Editing a minibinder against a four helix bundle protein

A site built mostly from helices poses a problem of mixed chemistry: a binder must cover exposed nonpolar side chains while accommodating the polar and charged groups among them. The target here, a four helix bundle protein from the FCB group, presented such a surface to a 64-residue minibinder. All structures were computed, and every effect on binding was estimated from those models, with nothing measured.

Target sequence: MENSKKSFRENISERLLEFAARIIKVEGQLCKTYAGKHIYGQLFRAGTSSGANYEESVAAESKADFIHKTQLVLKEMRESNYWLRLIKKSKLLNEDHADLKFFLQESYEFIKIFSSSLVTAKRNRK

Starting binder sequence: DEDEDDKIFIAKFNIMLFVLMSLRAPELAPELDKFIDENYPNVKDFTIEKGKEVKKEFEEYLNQ

In silico complex, binder last:
Amino acid sequence: MENSKKSFRENISERLLEFAARIIKVEGQLCKTYAGKHIYGQLFRAGTSSGANYEESVAAESKADFIHKTQLVLKEMRESNYWLRLIKKSKLLNEDHADLKFFLQESYEFIKIFSSSLVTAKRNRK
Amino acid sequence: DEDEDDKIFIAKFNIMLFVLMSLRAPELAPELDKFIDENYPNVKDFTIEKGKEVKKEFEEYLNQ
């Protein structure tokens, strides 16, 4: 388990899967109130869909399809980050909650890296 | 061949994502893009092994 830790962090698919898996584990902590249940549902959909779109992009057979799927990954991760920031702002999880810190850091990194890669790739399409 | 060019684009993009995520360095995307074009212009398949190779070579390039 720990022996594959570096490879896991460098594998984009596995990092997105880990992100999604940890969302599942915080359900009980978030689904205590009506607002918490709603926000969890939104985070669950966006966070799991982001990884699923990346898996579809890996199998893309055209540049256009790949770019479209990759843009969906970014869109869903931006939405996930919004719901996570709302969770923090509303104190639905403690601000020093380990999973919340992980989600915020990971979603921010995904957004930055996918965004910069897409901007760079689009400039070179000419 | 457009199909081959698409495969190269997709492989390069996935390698870029892998390397930038590993380095935690989104700001290096333009330099990595150029590095891959110059040193890996015909890569068509993304593998973790290729990603690790490109990361190592890019890190060495940055230290020059």
């Amino acid at each position: 388990m720990e022996n594959s830790k570096k490879s896991f962090r460098e594998n984009i698919s596995e990092r997105l899967l880990e992100f999604a898996a940890r969302i599942i584990k915080v359900e009980g902590q978030l689904c205590k109130t009506y607002a918490g249940k709603h926000i969890y549902g939104q985070l669950f959909r966006a966070g799991t869909s982001s990884g699923a779109n990346y898996e579809e992009s890996v199998a893309a057979e055209s540049k256009a399809d790949f770019i479209h799927k990759t843009q969906l990954v970014l869109k869903e991760m931006r939405e996930s980050n919004y719901w996570l920031r709302l969770i923090k702002k509303s104190k639905l999880l403690n601000e020093d909650h380990a999973d919340l810190k992980f989600f915020l850091q990971e979603s921010y990194e995904f957004i930055k890296i996918f965004s910069s890669s897409l901007v760079t790739a689009k400039r070179n399409r000419k | 061949d457009e199909d081959e060019d698409d495969k190269i684009f997709i492989a390069k993009f996935n390698i870029m994502l892998f390397v930038l995520m590993s380095l935690r360095a989104p700001e290096l995307a333009p330099e990595l893009d150029k590095f891959i074009d110059e040193n890996y212009p015909n890569v068509k398949d993304f593998t973790i092994e290729k990603g690790k190779e490109v990361k190592k070579e890019f890190e060495e390039y940055l230290n020059q």

In the starting model, the binder's first helix laid F9, I10, F13, L17, L20 and M21 across a surface that included target I12, F66, I113 and F114. The following loop and second helix ran along the target from E109 to N124. Each round edited the reference, meaning the best design so far, and was compared with it.

1. F13Y+A29E was predicted to weaken binding greatly. In the reference, binder F13 on helix 1 sat among target F66, T70, S117, L118 and A121, while binder A29 on helix 2 rested against target S116. The variant could not be placed reliably. A buried hydroxyl or a larger, charged side chain at a close contact could each have been costly, but their effects could not be separated. Neither edit was kept.

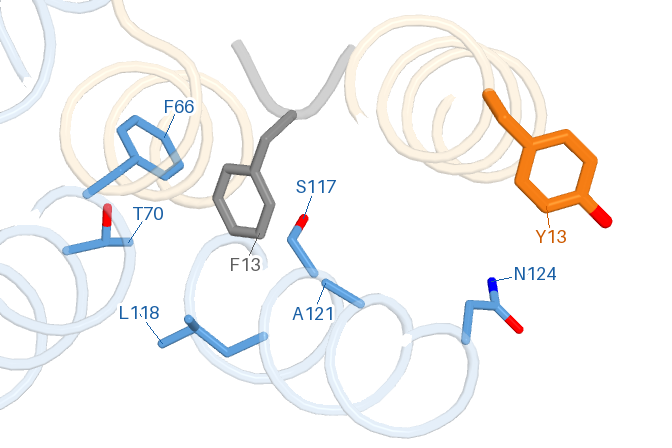
F13Y overlaid on the earlier design's pose, with the old side chain in gray, the new one in orange, and target residues including F66, T70 and L118 in blue. Only one of the repeated predictions is pictured each time, with dashes for its possible hydrogen bonds; the text goes by what most predictions agree on, which may be fewer bonds.

2. D6N+F13L gave a predicted loss. Early in helix 1, binder N6 kept the aspartate's hydrogen bond to the backbone of target K63 and added one to that of target E61. Binder L13 still touched target F66, S117 and A121 but no longer reached T70 or L118. An underfilled pocket was a plausible cause, although D6N may have contributed. The reference stood.

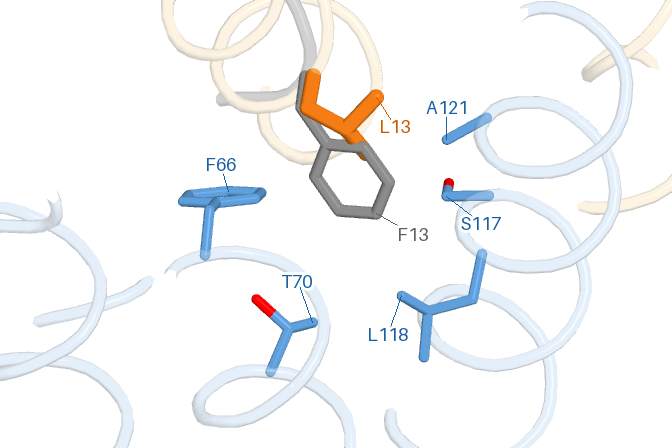
F13L beside target F66, T70, S117, L118 and A121.

3. With F13W+L17K, predicted binding was sharply reduced, and no dependable pose emerged. Tryptophan brought a larger ring to the pocket that had held binder F13. One turn along, lysine put a charge where binder L17 had met the nonpolar target residues I12 and F114. Either crowding or charge burial might have been responsible, and both edits were dropped.

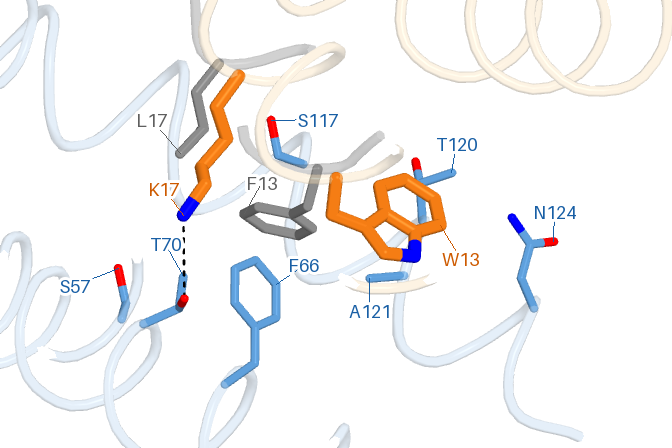
F13W and L17K with target residues including F66, T70, S117 and A121.

4. P26L+K55Y produced a large predicted loss and was discarded. Binder P26, at the start of helix 2, had lain against target K112 and I113, with its backbone hydrogen-bonded to target S116. Binder K55 on helix 3 had only grazed target E10. The variant's placement was uncertain. Leucine may have been too bulky for the close approach at position 26, but the tyrosine could not be excluded as a cause.

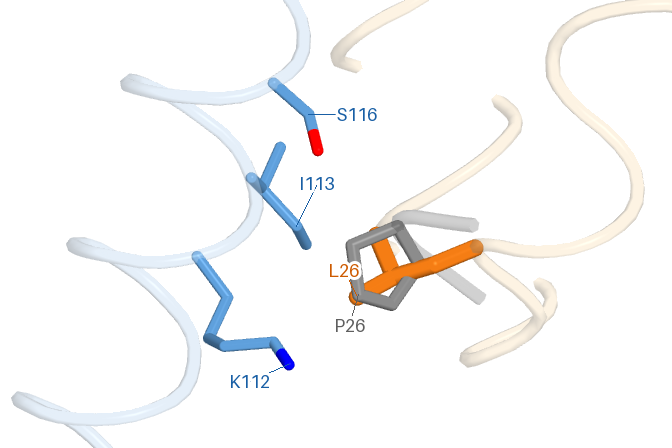
P26L beside target K112, I113 and S116.

5. M21Y+P30S reduced predicted binding. Late in helix 1, binder Y21 retained methionine's contacts with target I12, R15, F110 and I113 and also reached E109. However, its backbone hydrogen bond to target R15 disappeared, as did the one from binder P26 to target S116. Binder position 30 stayed at the fringe of target T120. The rigid ring or the removal of proline may have shifted the helices, and the pair was not retained.

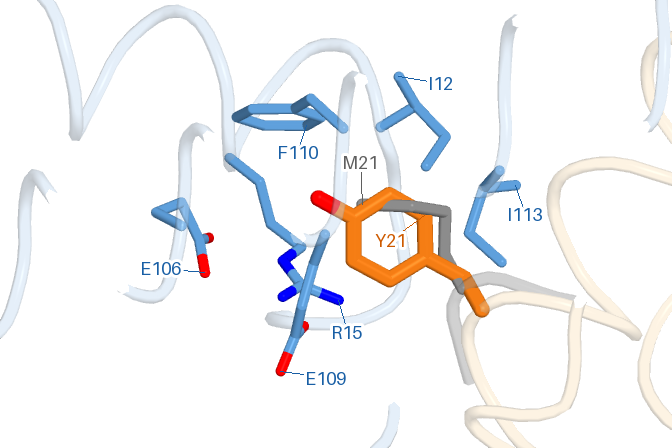
M21Y with target residues including I12, R15, E109, F110 and I113.

6. F18Y+I48Q left predicted binding about the same. Binder residue 18 on helix 1 exchanged its contact with target E10 for contacts with F8 and N11. On helix 3, binder I48 had touched target N11, whereas Q48 only brushed target S4, S7 and F8. This edge appeared to tolerate more polar side chains, unless the edits offset each other. The reference did not change.

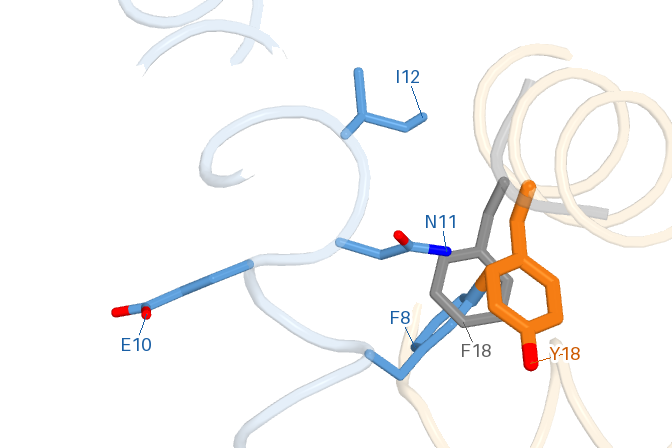
F18Y near target F8, E10, N11 and I12.

7. M16N was predicted to weaken binding severely. Binder M16 on helix 1 had made only glancing contact with target S117 and T120, yet the variant had no trustworthy pose and was set aside. Asparagine is shorter, more polar and less suited to a helix than methionine, so the edit may have removed nonpolar support for the binding face.

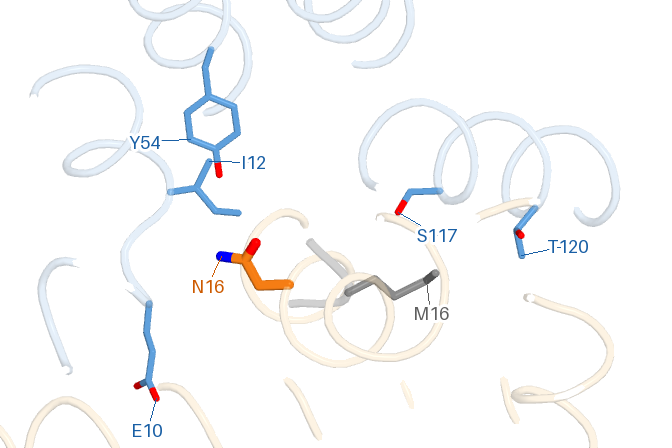
M16N overlaid on the earlier design's pose, with target residues including Y54, S117 and T120.

8. R24Y brought a large predicted loss. Binder R24, in the loop after helix 1, had leaned on target E109 and formed a salt bridge with it, despite the nearby positive charge of target R15. The tyrosine variant could not be positioned with confidence. A stiff, neutral ring probably suited this charged edge less well than a long, flexible cation, and arginine stayed.

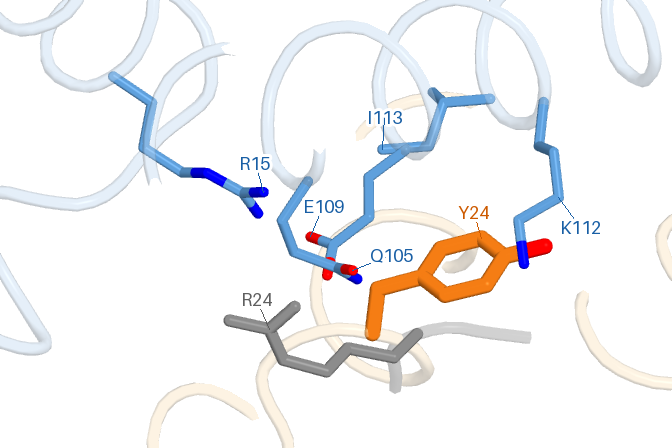
R24Y with target residues including R15, E109 and K112.

9. After K12E, predicted binding was much reduced. Binder K12 on helix 1 had no persistent target contact, and the variant gave no reliable complex, so contacts did not explain the result. The charge reversal was not carried forward.

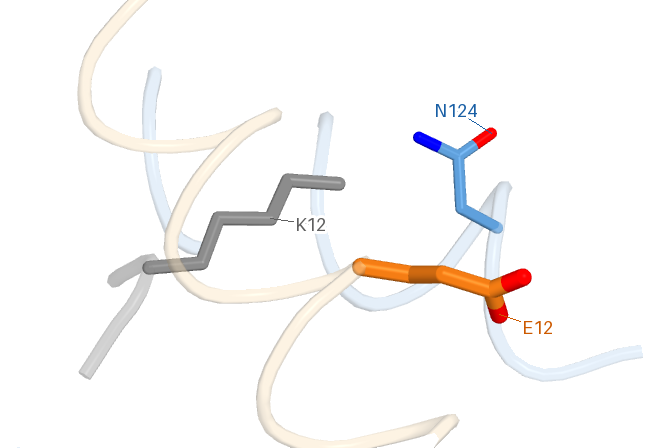
K12E overlaid on the earlier design's pose, near target N124.

10. K12N also led to a large predicted loss and an uncertain pose. A neutral replacement had now fared as poorly as an acidic one, suggesting that something about lysine itself mattered, perhaps its charge or its support of the helix. Binder K12 remained.

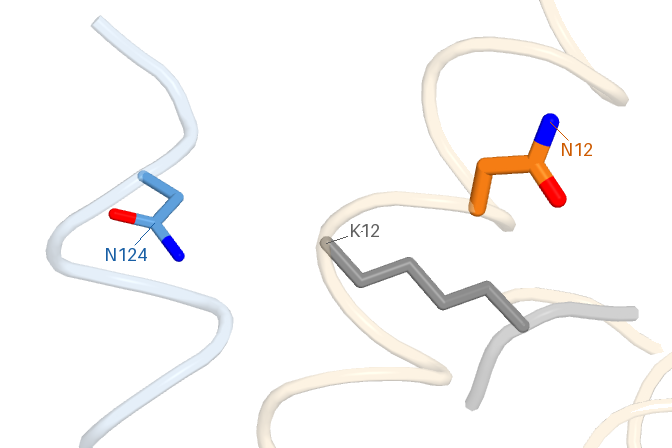
K12N overlaid on the earlier design's pose, near target N124.

11. S22Q was predicted to strengthen binding. Binder S22, at the end of helix 1, had touched and hydrogen-bonded to target E10, whereas Q22 merely skimmed target R9 and E10. The contacts therefore offered no clear reason for the gain. Glutamine favors helices more than serine does, which may have outweighed the lost bond. This variant became the reference.

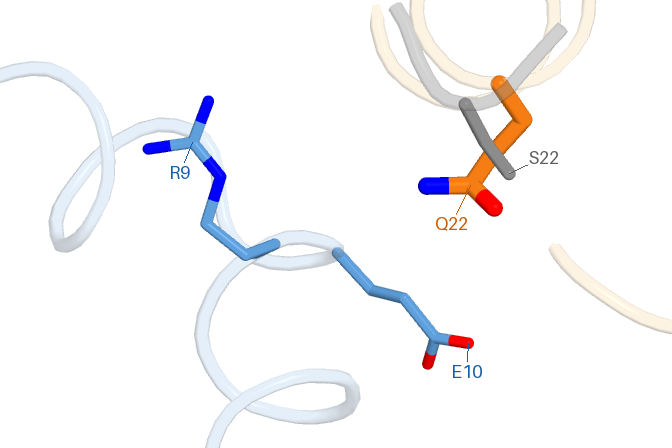
S22Q beside target R9 and E10.

12. M16K resulted in a predicted loss. In the new reference, binder M16 rested on target S117, and lysine kept that contact while adding a hydrogen bond to its backbone. Binder N14 gained a hydrogen bond to target Y54, and binder D33 switched its own from target N124 to T120. The new polar contacts may not have repaid the cost of partly removing a charge from water. Methionine was retained.

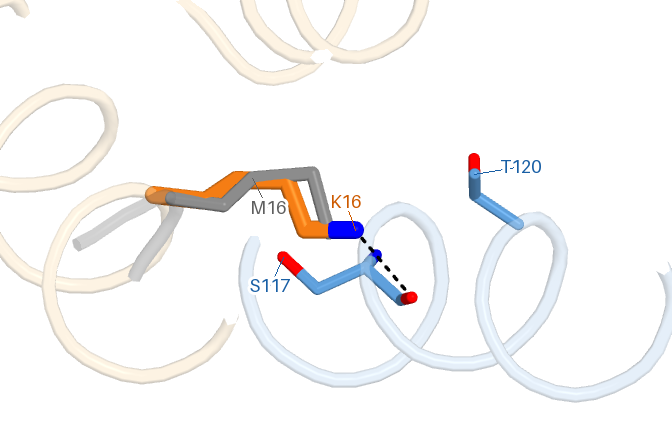
M16K beside target S117 and T120.

13. F13W on its own greatly reduced predicted binding and was rejected. No credible pose replaced the fit of binder F13 among target F66, T70, S117, L118 and A121. Together with the tyrosine and leucine variants, this suggested a pocket closely matched to phenylalanine. It also meant that the loss in round 3 said little about L17K.

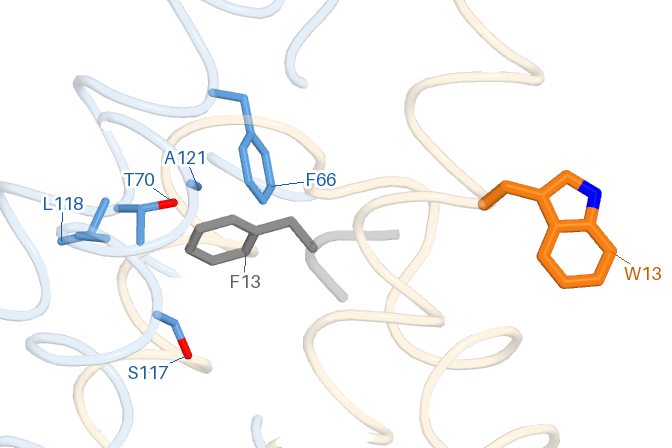
F13W overlaid on the earlier design's pose, among target F66, T70, S117, L118 and A121.

14. A29Y caused a steep predicted loss. Where binder A29 had touched only target S116, tyrosine also reached S117 and T120 and hydrogen-bonded to the latter. Although some contacts formed elsewhere, binder F13 lost target A121, binder M16 lost target S117, and binder P26 lost its backbone bond to target S116. The ring seemed to act as a wedge, making contacts at its neighbors' expense. Alanine stayed.

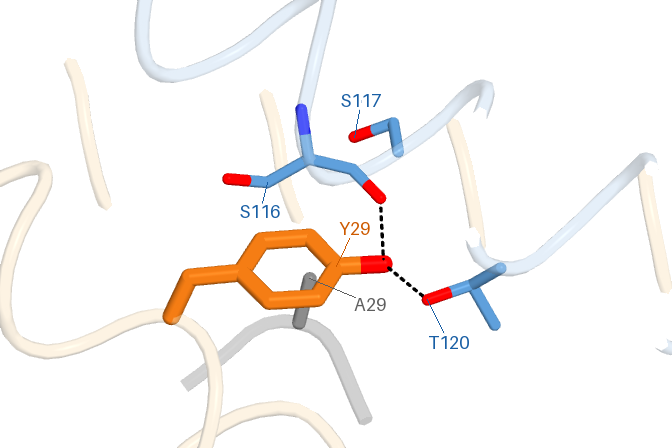
A29Y beside target S116, S117 and T120.

15. L20V was predicted to weaken binding substantially. Both side chains at this helix 1 position touched target I113, and binder M16 even gained a contact with target T120, so the contacts did not account for the loss. Valine's shorter reach and branching near the backbone may have loosened the fit or strained the helix. The edit was dropped.

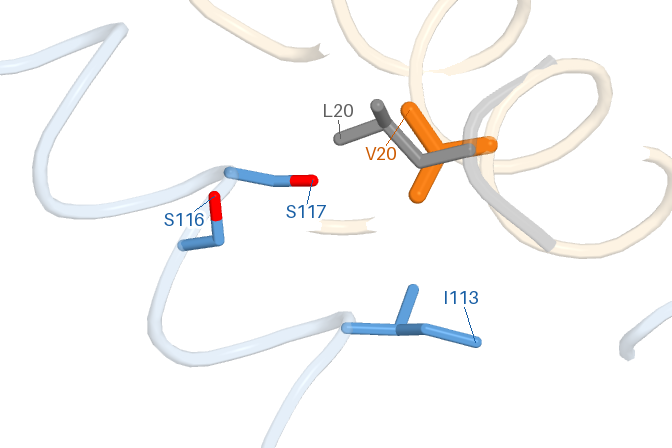
L20V near target I113, S116 and S117.

16. With M16K+A25S, predicted binding fell far below that of the reference. Binder K16 touched target S117 and hydrogen-bonded to its backbone and to target T120. In the binder's loop, A25 had lightly touched target I113, while S25 made no lasting contact. Because M16K alone had done less harm, the serine probably added to the loss, perhaps by altering the turn into helix 2. Neither edit was adopted.

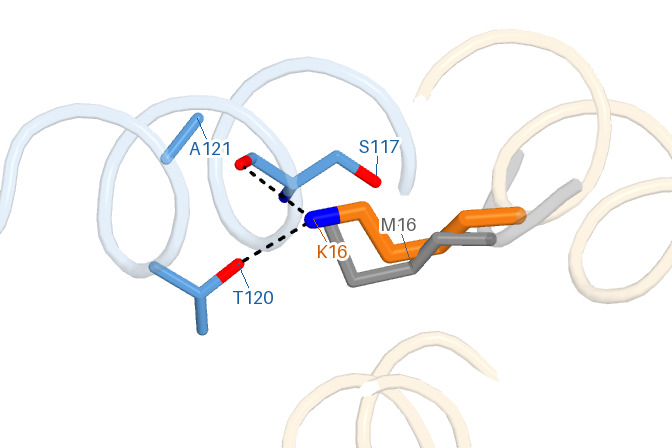
M16K with target S117, T120 and A121.

17. M16S gave a large predicted loss and was not kept. Serine scarcely reached target S117, on which methionine had rested, and binder D33 lost its hydrogen bond to target N124. Across the replacements at position 16, a long nonpolar side chain appeared to be preferred: lysine partly imitated one, whereas asparagine and serine could not.

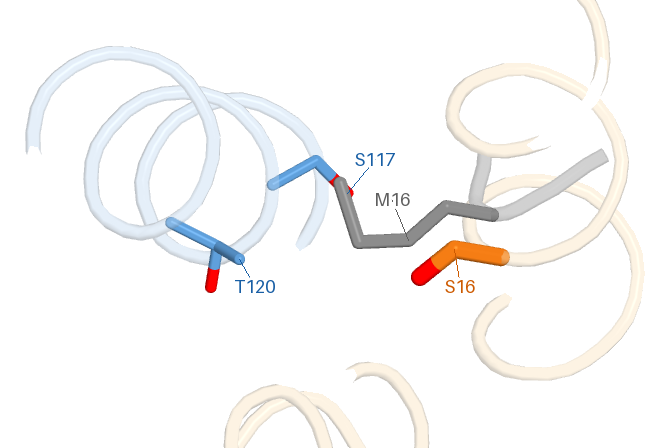
M16S beside target S117 and T120.

18. N14Q+P26A improved predicted binding. On helix 1, binder Q14 touched target F66 as asparagine had. Binder A26 preserved proline's contacts with target K112 and I113 and the backbone bond to target S116. Elsewhere, binder I48 regained contact with target N11, and binder R24 lost its salt bridge to target E109. Both new residues favor helices, which may have helped, but neither could be credited alone. The pair was carried forward.

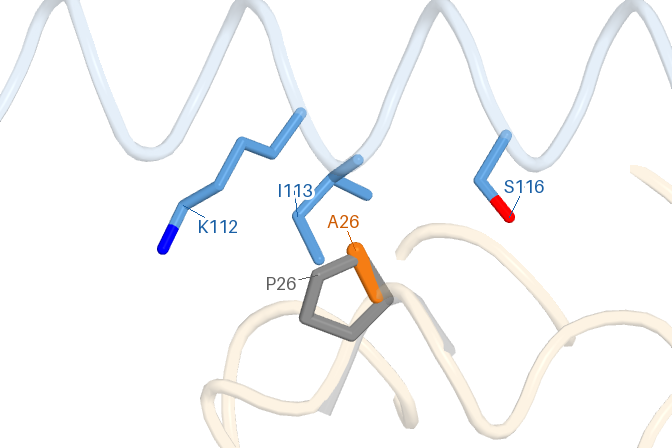
P26A beside target K112, I113 and S116.

The best design overall carried N14Q+S22Q+P26A. Its predicted binding was far better than that of the starting design, and its interface was modelled with confidence.

Final binder sequence: DEDEDDKIFIAKFQIMLFVLMQLRAAELAPELDKFIDENYPNVKDFTIEKGKEVKKEFEEYLNQ

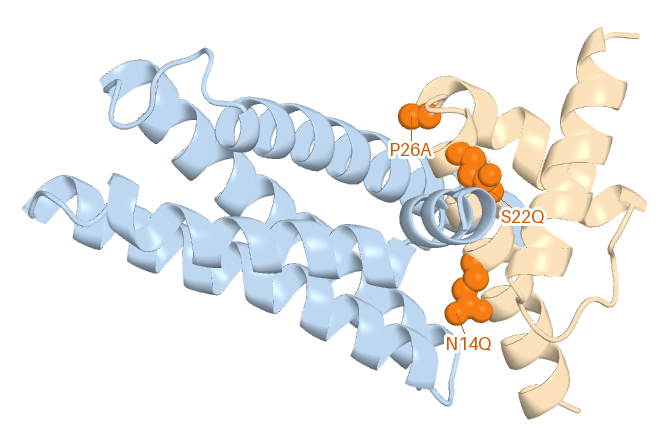
The whole final complex, with the target in pale blue, the binder in pale orange and the side chains changed by N14Q+S22Q+P26A as orange spheres.

For this target, the predictions favored a closely fitted nonpolar face on the binder's first helix. Its center was phenylalanine at position 13, seated among target F66, T70, S117, L118 and A121. Binder F9 and I10 extended that face toward target I67 and F66, while binder L17, L20 and M21 covered target I12, F110, I113 and F114. Single edits supported phenylalanine over tryptophan at position 13, methionine over polar or charged residues at 16, and leucine over valine at 20.

Around that face, the models preferred small binder residues near target I113 and S116, with alanine at positions 25, 26 and 29, and the best design had glutamine at 14 and 22. They also favored keeping binder K12, for reasons the contacts left unclear, and binder R24, which still touched target E109 without a salt bridge. At the rim, binder D6 hydrogen-bonded to the backbone of target K63, and binder D33 and D37 formed salt bridges with target R125, although none of these was tested alone.

The predictions argued against resizing the central aromatic residue, shortening or charging its nonpolar neighbors, and adding bulk where helix 2 approached the target. Extra hydrogen bonds at binder positions 16 and 29 did not make up for such changes.